Client: The target is an amino acid-binding protein from Bacillota: MKQLSVFIENREGRLEDVLNLLKEENINIISLSLADTSDYGMLRLIVSDPQKGREALKENGFSATLNDVVAVTLPHKVGALQEILHVLCKESLNVEYMYALCTKTDEAAIVIKPSDPKKAEEVLRAAGVHFFAL

My starting nanobody is: QVQLQESGGGLVQPGGSLRLSCTASESDVIIAMMGWYRQISGKERELVARIIIGSGRKDYSDSVKGRFTITRDNTKNTVYLQMNSLKRGDTAVYYCNAVIDEDGQLEDIWGQGTQVTVSS

Predicted structure:
């Protein structure tokens, strides 16, 4: 799964500018997370068309990139996320960050950025972990 | 790994000019922002000037507006700080800074610093 990452300087209206641009391009925002400091931040997005979103943002003066992430569904049981993280830990895969994936279903879903997304996907599939599909 | 190479500091009289340069090493990572900070003795590091790579937008601290100009050479990953009408209060160690996007995470990279001394 591709994440759209956008550099945001800490200035009024910059986040709204990104959101308005994606709306103008008819790109749906499925989930977002803002990781910020006092001076700048990284807006992390799951969107309906990540390639189109990156191109549109770059054409409009934003620094935007695509990153590989995994989206997993969580069973409704105690310790479900801990089990997934344990599987990654056993394979020496670090979790750099994670955030909730907004869904319209009964499924809980999490976006995970592992140190090696391809290896993480392989390891999680082998452990019987279900992936969220858009 | 991105490394920053600074040059151009030195001693200058009040009213004089200096030009600092900073070159980022070639790398696969995206540079989101480059700029200059300074550390005046006994104070914390403060922003002087920065350029947002995507938009080309420039920010200056109020203390240097109209006197300092940041520019970028897009072909060489190099930024320049033209410092005109220098004052004794501009005496500081000047640090180049780059903000890089390393696989969806932002990281600050700092140069070694270059001394600028404004004295008669």
């Amino acid at each position: 799964m591709k994440q759209l990452s956008v550099f945001i300087e800490n200035r009024e209206g910059r986040l709204e500018d990104v959101l308005n641009l994606l709306k103008e391009e008819n790109i749906n925002i499925i989930s977002l997370s803002l990781a910020d400091t006092s001076d700048y931040g990284m807006l992390r997005l799951i969107v309906s068309d990540p390639q189109k979103g990156r191109e549109a943002l770059k054409e409009n003066g934003f620094s935007a990139t695509l990153n590989d992430v995994v989206a997993v569904t969580l069973p409704h049981k105690v310790g479900a996320l801990q089990e997934i993280l344990h599987v990654l830990c056993k394979e020496s895969l670090n979790v750099e960050y994670m955030y909730a994936l907004c869904t319209k279903t009964d499924e809980a879903a999490i976006v995970i950025k592992p140190s090696d997304p391809k290896k993480a996907e392989e390891v999680l599939r082998a452990a019987g972990v279900h992936f969220f599909a858009l | 790994q991105v490394q920053l190479q600074e040059s151009g500091g030195g001693l200058v009289q009040p009213g004089g000019s200096l030009r600092l340069s900073c070159t980022a090493s070639e790398s696969d990572v995206i540079i989101a922002m480059m700029g200059w900070y300074r550390q005046i003795s006994g104070k914390e590091r403060e922003l002087v000037a920065r350029i947002i790579i995507g938009s080309g937008r420039k920010d200056y601290s109020d203390s240097v507006k109209g006197r300092f100009t940041i520019t970028r050479d897009n072909t060489k990953n190099t930024v320049y700080l033209q410092m005109n009408s220098l004052k004794r209060g501009d005496t500081a160690v000047y640090y180049c800074n780059a903000v890089i996007d390393e696989d969806g995470q932002l990281e600050d990279i700092w140069g070694q610093g270059t001394q600028v001394t404004v004295s008669s």

Where do they meet?

Consultant: Mostly on the target's strands, around F7, Y40, M42, T65 and Y97, and on loops carrying R11, D39 and G61 to S63. Numbering runs sequentially along each chain, with no antibody scheme. Every structure and outcome here is a computer prediction, not a measurement.

Client: The first step is G54L/S55G/G104L/D108T. In CDR2, G54 grazes the target's G61 and S55 makes a backbone hydrogen bond to it. In CDR3, the G104 backbone bonds to target R44, and D108 to Y40. Hypothetically, would these swaps make binding worse or better?

Consultant: Far worse, by prediction, so the starting design stays. No reliable pose emerges. Replacing two glycines with leucines may crowd the loops, but no single swap can be blamed.

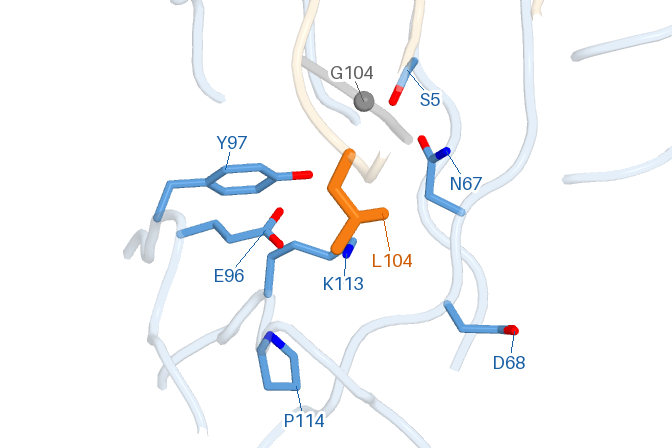
G104L overlaid near target N67, E96 and Y97, with the old side chain gray, the new one orange and target residues blue. Each close-up shows one of several predicted models, with close polar atoms joined by dashes; the discussion ignores those that don't recur across predictions.

Client: Take G54A alone, at the glycine brushing target G61. Before I order it, does it hurt binding?

Consultant: No, it is predicted to help, and becomes the best design so far. A54 rests against target F62 and S63, and binder R50 gains a hydrogen bond to the D39 backbone. The methyl probably fills a small gap, outweighing the loss of the binder's M33 contact with Y40, S55 backbone bond and R57 salt bridge to E9.

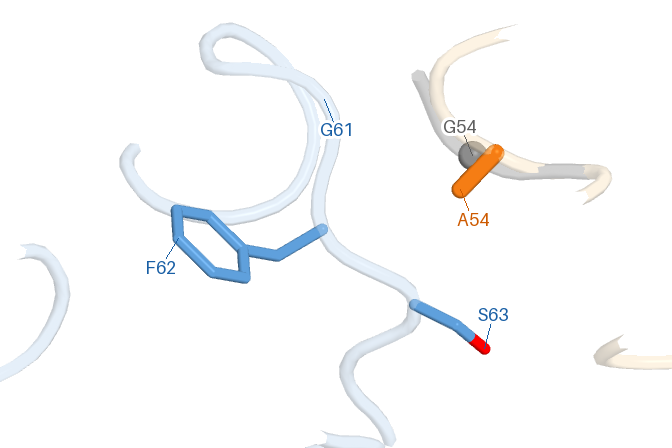
G54A beside target G61, F62 and S63.

Client: Comment on V99L/D103L/D108Y, all in CDR3. V99 and D108 lie against target Y40, D108 with a hydrogen bond, while D103 bonds to target N67 and pairs with K113.

Consultant: The set strongly disfavours predicted binding and is dropped. There is no dependable pose to inspect. Trading two bonded aspartates for bulky, greasier residues is a plausible cause.

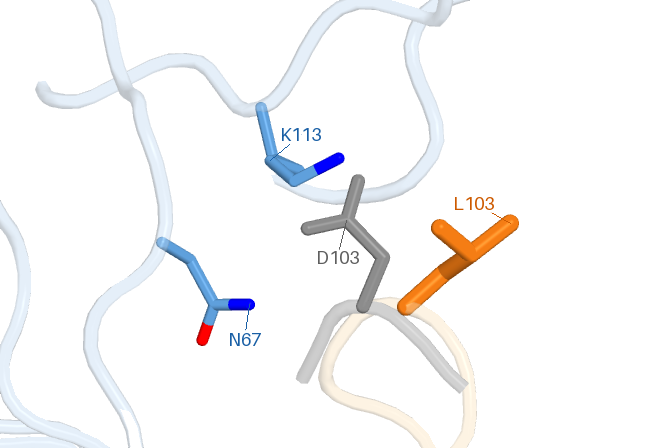
D103L with target N67 and K113.

Client: A54 sits against target F62 and S63. Would A54V make binding worse or better?

Consultant: Worse in the model, so alanine stays. Valine reaches target G61 as well, and binder R57 recovers its salt bridge to E9. Those gains don't explain the decline; perhaps a branched side chain sits awkwardly in so little space.

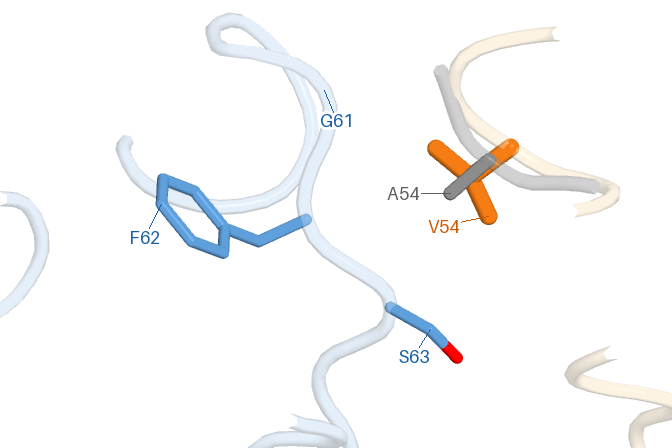
A54V against target G61, F62 and S63.

Client: Now I52P/S55T/D101K. I52 leans on target F7 and E9, S55 on G61, and D101 touches M42 while hydrogen-bonding to T65. Does this hurt binding?

Consultant: Yes, predicted binding suffers badly, and the set is discarded. The model finds no convincing pose. Proline could distort CDR2, and lysine reverses a charge within the interface, but their effects can't be separated.

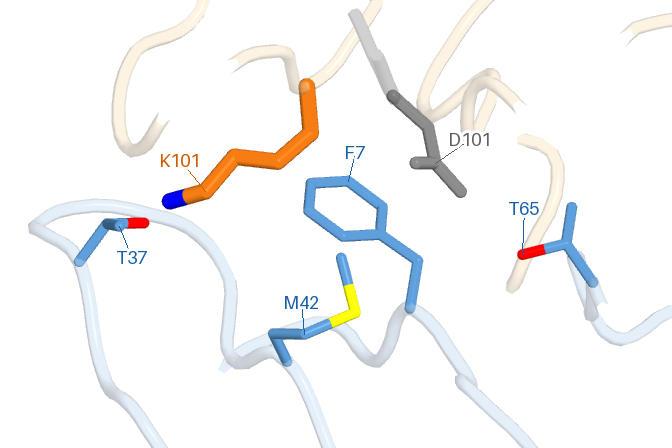
D101K among target F7, T37, M42 and T65.

Client: What about A32S/R50T/S55A/D101E? A32, in CDR1, touches target F7, and R50 bonds to the D39 backbone. S55 meets target G61, and D101 meets M42 and T65.

Consultant: It disfavours computed binding, so we keep the G54A design. S32, A55 and E101 retain their partners, but T50 has no steady contact. Binder D103 loses its bond to N67, while R57 pairs with E9 and trades one like-charged target neighbour, R11, for another, R14. The lost hydrogen bonds may contribute.

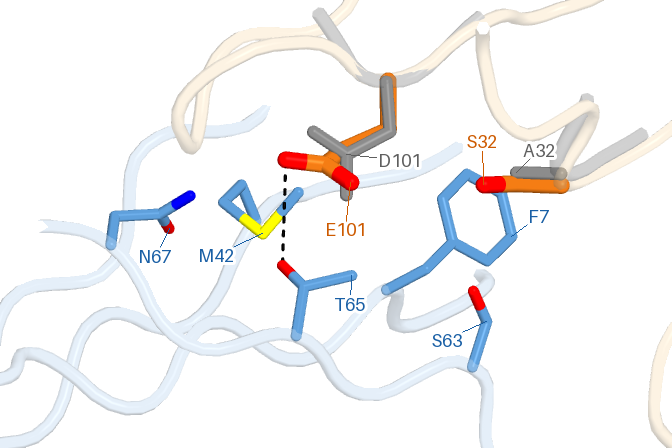
D101E and A32S near target F7, M42 and T65.

Client: Suppose D103L comes alone, replacing the aspartate that engages target N67 and K113. Worse or better?

Consultant: Far worse, the prediction says, and it is not kept. Leucine only skims target N67, Y97 and K113, though binder M33 regains Y40. A bulky hydrophobe seems ill suited to this polar patch, where its side chain can form neither bond. That could be enough to explain the earlier set containing D103L.

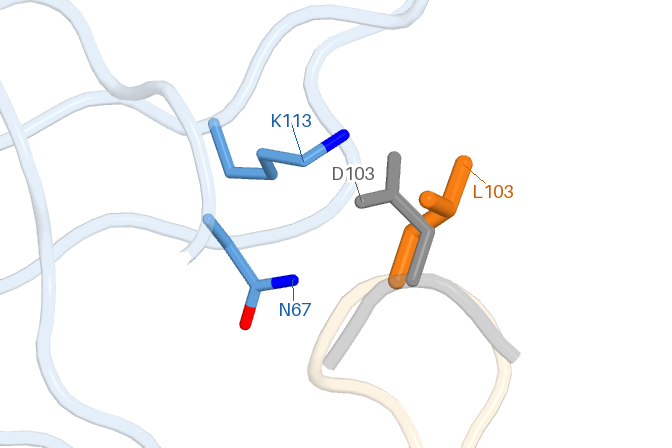
D103L next to target N67 and K113.

Client: Back to the alanine on target F62 and S63. Before A54Y goes on the order sheet, does it hurt?

Consultant: Yes, modelled binding suffers, so A54 remains. Tyrosine adds target G61, and the binder's M33 and R57 recover their interactions with Y40 and E9. However, binder Y37 and R50 both lose hydrogen bonds to D39. Since valine also falls short, I infer that this spot wants something small.

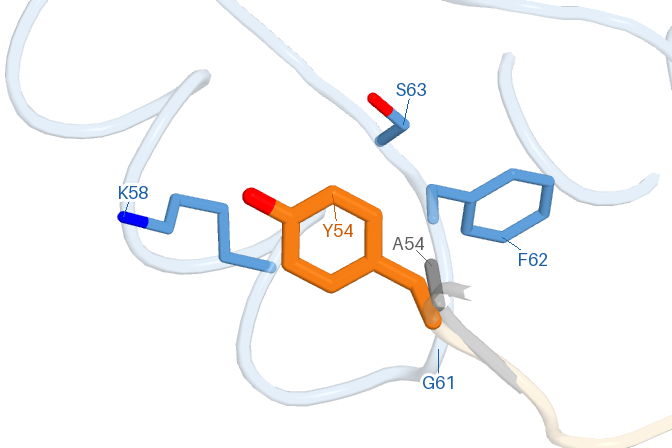
A54Y with target K58, G61, F62 and S63.

Client: Comment on S55N/D101N/D103G. S55 touches target G61, D101 engages M42 and T65, and D103 still holds N67 and K113.

Consultant: It favours predicted binding, and all three swaps enter the best design so far. N55 hydrogen-bonds to the target's G61 backbone, N101 keeps both partners, and the G103 backbone bonds to Y97. Binder R50 now forms a salt bridge with D39, though the hydrogen bonds to D39 go. So the K113 salt bridge is dispensable in this combination. Glycine may let CDR3 settle closer, and shedding two negative charges may help near target E96, but the credit is shared.

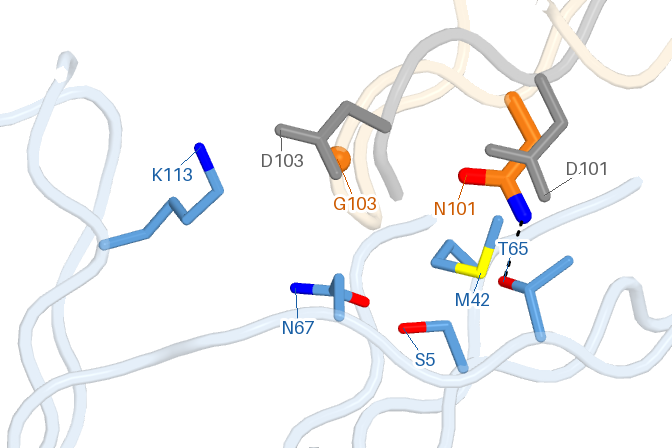
D101N and D103G around target M42, T65, N67 and K113.

Client: How would I30V/K58T/I100V/Q105L fare? I30 rests on target T65, K58 and I100 have no steady target contact, and Q105 now only brushes R44, E96 and Y97.

Consultant: Better, as computed, and all four carry forward. V30 keeps target T65, T58 and V100 remain out of steady contact, and L105 lies against Y97. Binder R50 also nestles against D39. Leucine on an aromatic ring is an appealing explanation, although that swap isn't isolated.

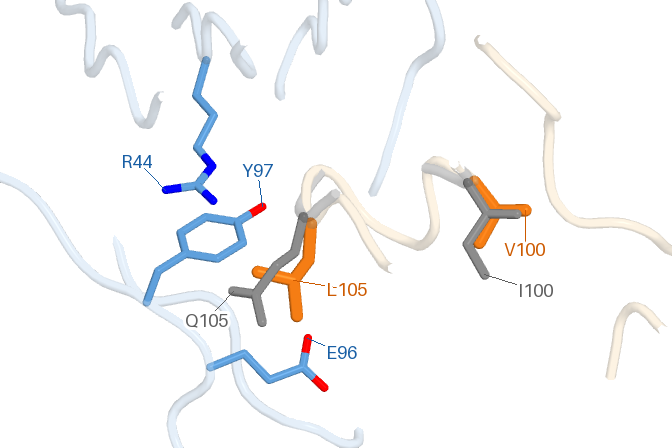
Q105L and I100V near target R44, E96 and Y97.

Client: Consider A32V/R50S/R57L/G104P. A32 touches target F7, R50 and R57 form salt bridges with D39 and E9, and the G104 backbone bonds to R44. Does binding suffer?

Consultant: Yes, severely in the prediction, and none is adopted. No trustworthy pose appears. Both salt bridges become impossible, and proline restricts a backbone the target bonds to, so there are several suspects.

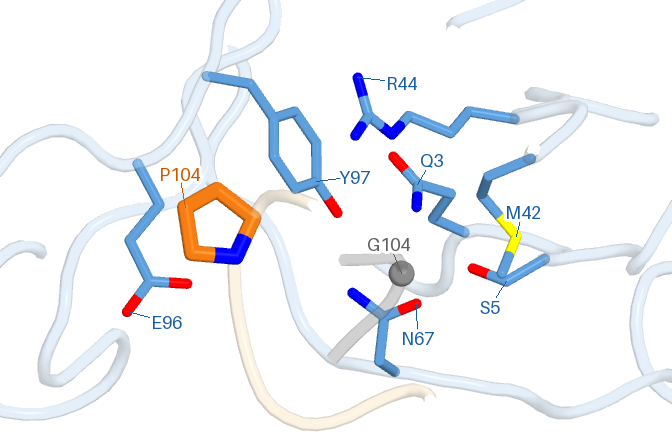
G104P overlaid near target M42, R44 and Y97.

Client: L106, in CDR3, sits among target F7, Y40, G41 and M42. Does L106S favour or disfavour binding?

Consultant: It heavily disfavours modelled binding, so leucine stays. Of those partners, serine keeps only Y40, and binder I52 slips off F7. New hydrogen bonds from binder N101 to S63 don't compensate. Leucine probably anchors the interface by filling a hydrophobic hollow that a small polar residue leaves open.

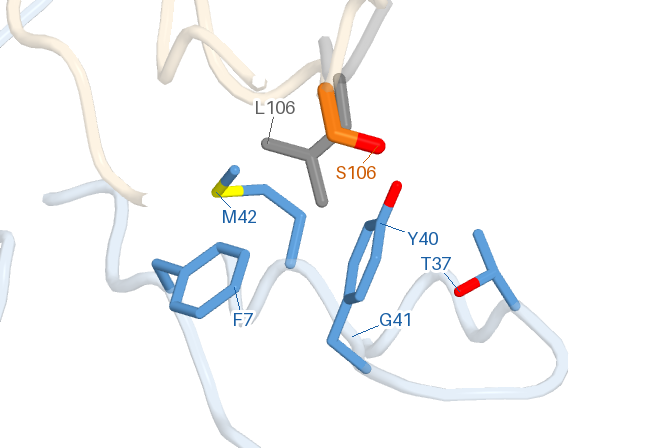
L106S among target F7, Y40, G41 and M42.

Client: Try I52T/N101L/G103V/D108H. I52 contacts target F7 and E9, and N101 contacts M42 and bonds to T65. The G103 backbone now bonds to both N67 and Y97, while D108 hardly reaches Y40. Worse or better?

Consultant: Predicted to be much worse, so the set is rejected. L101 spreads over target S5, M42, A64 and T65, V103 meets N67 and K113, and H108 bonds to Y40. But the T65 and N67 hydrogen bonds vanish, T52 nearly loses its partners, and binder R57 loses its salt bridge. Added greasy contact seems a poor substitute for those interactions.

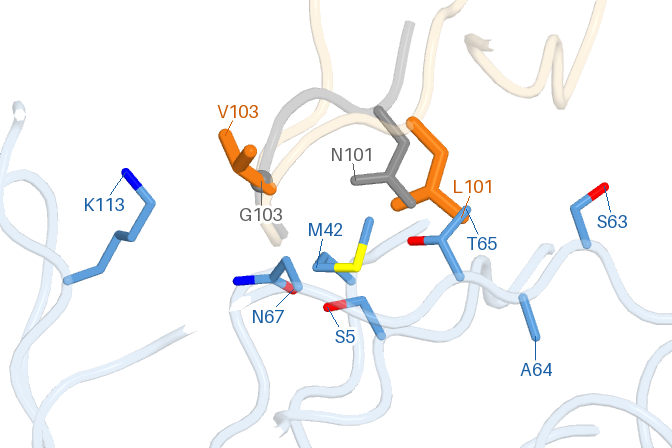
N101L and G103V beside target M42, T65, N67 and K113.

Client: M33, in CDR1, lies against target F7 and Y40. Would ordering M33K hurt binding?

Consultant: Yes, binding is expected to suffer, and methionine is retained. Lysine makes only glancing contact with either ring, and binder R50 no longer sits snugly on D39. Its charged tip likely prefers water to this aromatic surface.

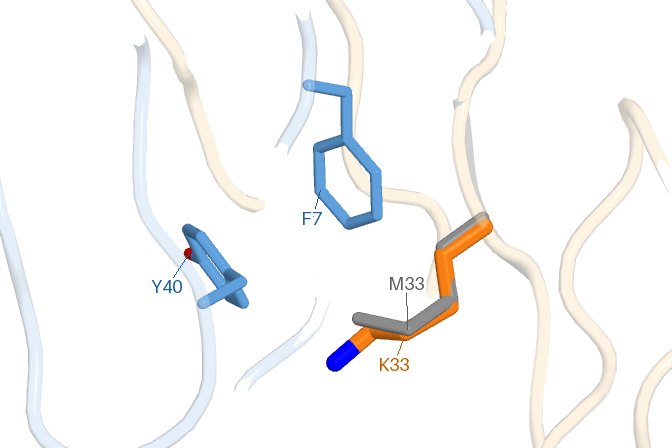
M33K beside target F7 and Y40.

Client: Comment on V30N/N101E/G104F/D108V. V30 touches target T65, N101 engages M42 and T65, the G104 backbone bonds to R44, and D108 skims Y40.

Consultant: It greatly disfavours predicted binding and is left out. The pose shifts: N30 loses steady contact, E101 pairs with target R44, F104 meets target S33 and Y97, and V108 meets T37. Binder R50 leaves D39 for E9 and Y40, and A54 comes off F62. The large ring may force the move, though any of the swaps could contribute.

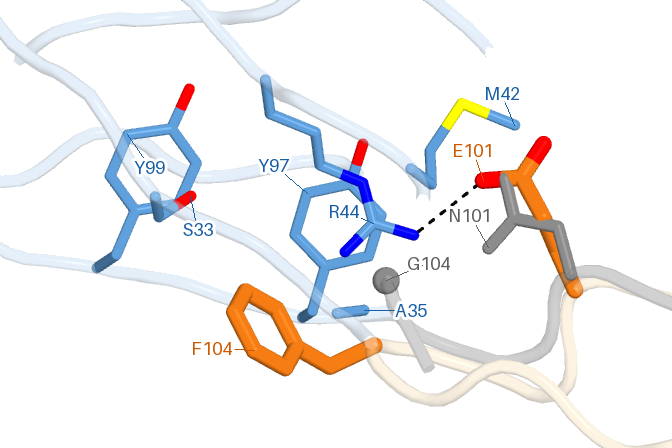
G104F and N101E in an overlay with target S33, M42, R44 and Y97.

Client: Which design comes out on top?

Consultant: The one carrying I30V/G54A/S55N/K58T/I100V/D101N/D103G/Q105L. Its predicted binding is far better than the start's, with a confidently modelled interface. Its sequence is: QVQLQESGGGLVQPGGSLRLSCTASESDVVIAMMGWYRQISGKERELVARIIIANGRTDYSDSVKGRFTITRDNTKNTVYLQMNSLKRGDTAVYYCNAVVNEGGLLEDIWGQGTQVTVSS

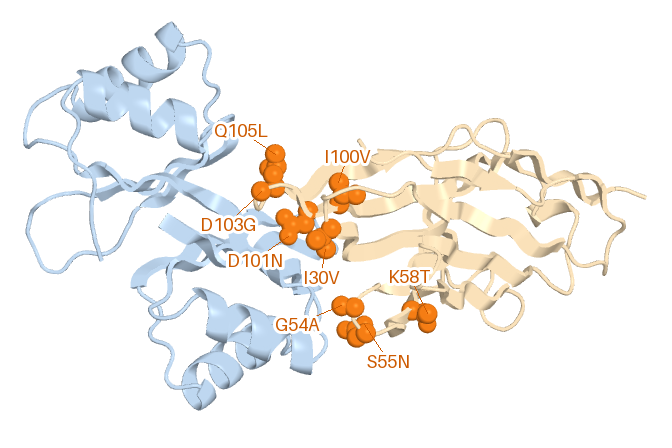
The whole final complex, with the target pale blue, the binder pale orange and side chains that differ from the start as orange spheres.

Client: So what does this target want from a binder?

Consultant: The predictions favour nonpolar side chains over the target's F7, Y40 and M42. Single swaps support L106 and M33 there, with A32, I52 and V99 alongside. Against target F62 and S63, they favour alanine at binder position 54 over glycine, valine or tyrosine.

The remaining preferences rest on combined swaps and are less certain. They include binder R50 and R57 opposite target D39 and E9, asparagines at 55 and 101 bonding to G61 and T65, and leucine at 105 on Y97. Glycines at 103 and 104 offer their backbones to target N67, Y97 and R44.

In the binder, the predictions argue against serine at 106, lysine at 33, anything bulky at 54, leucine at 103 and, more tentatively, replacing G104. Extra contacts alone are a poor guide, since several designs gain them while predicted binding falls.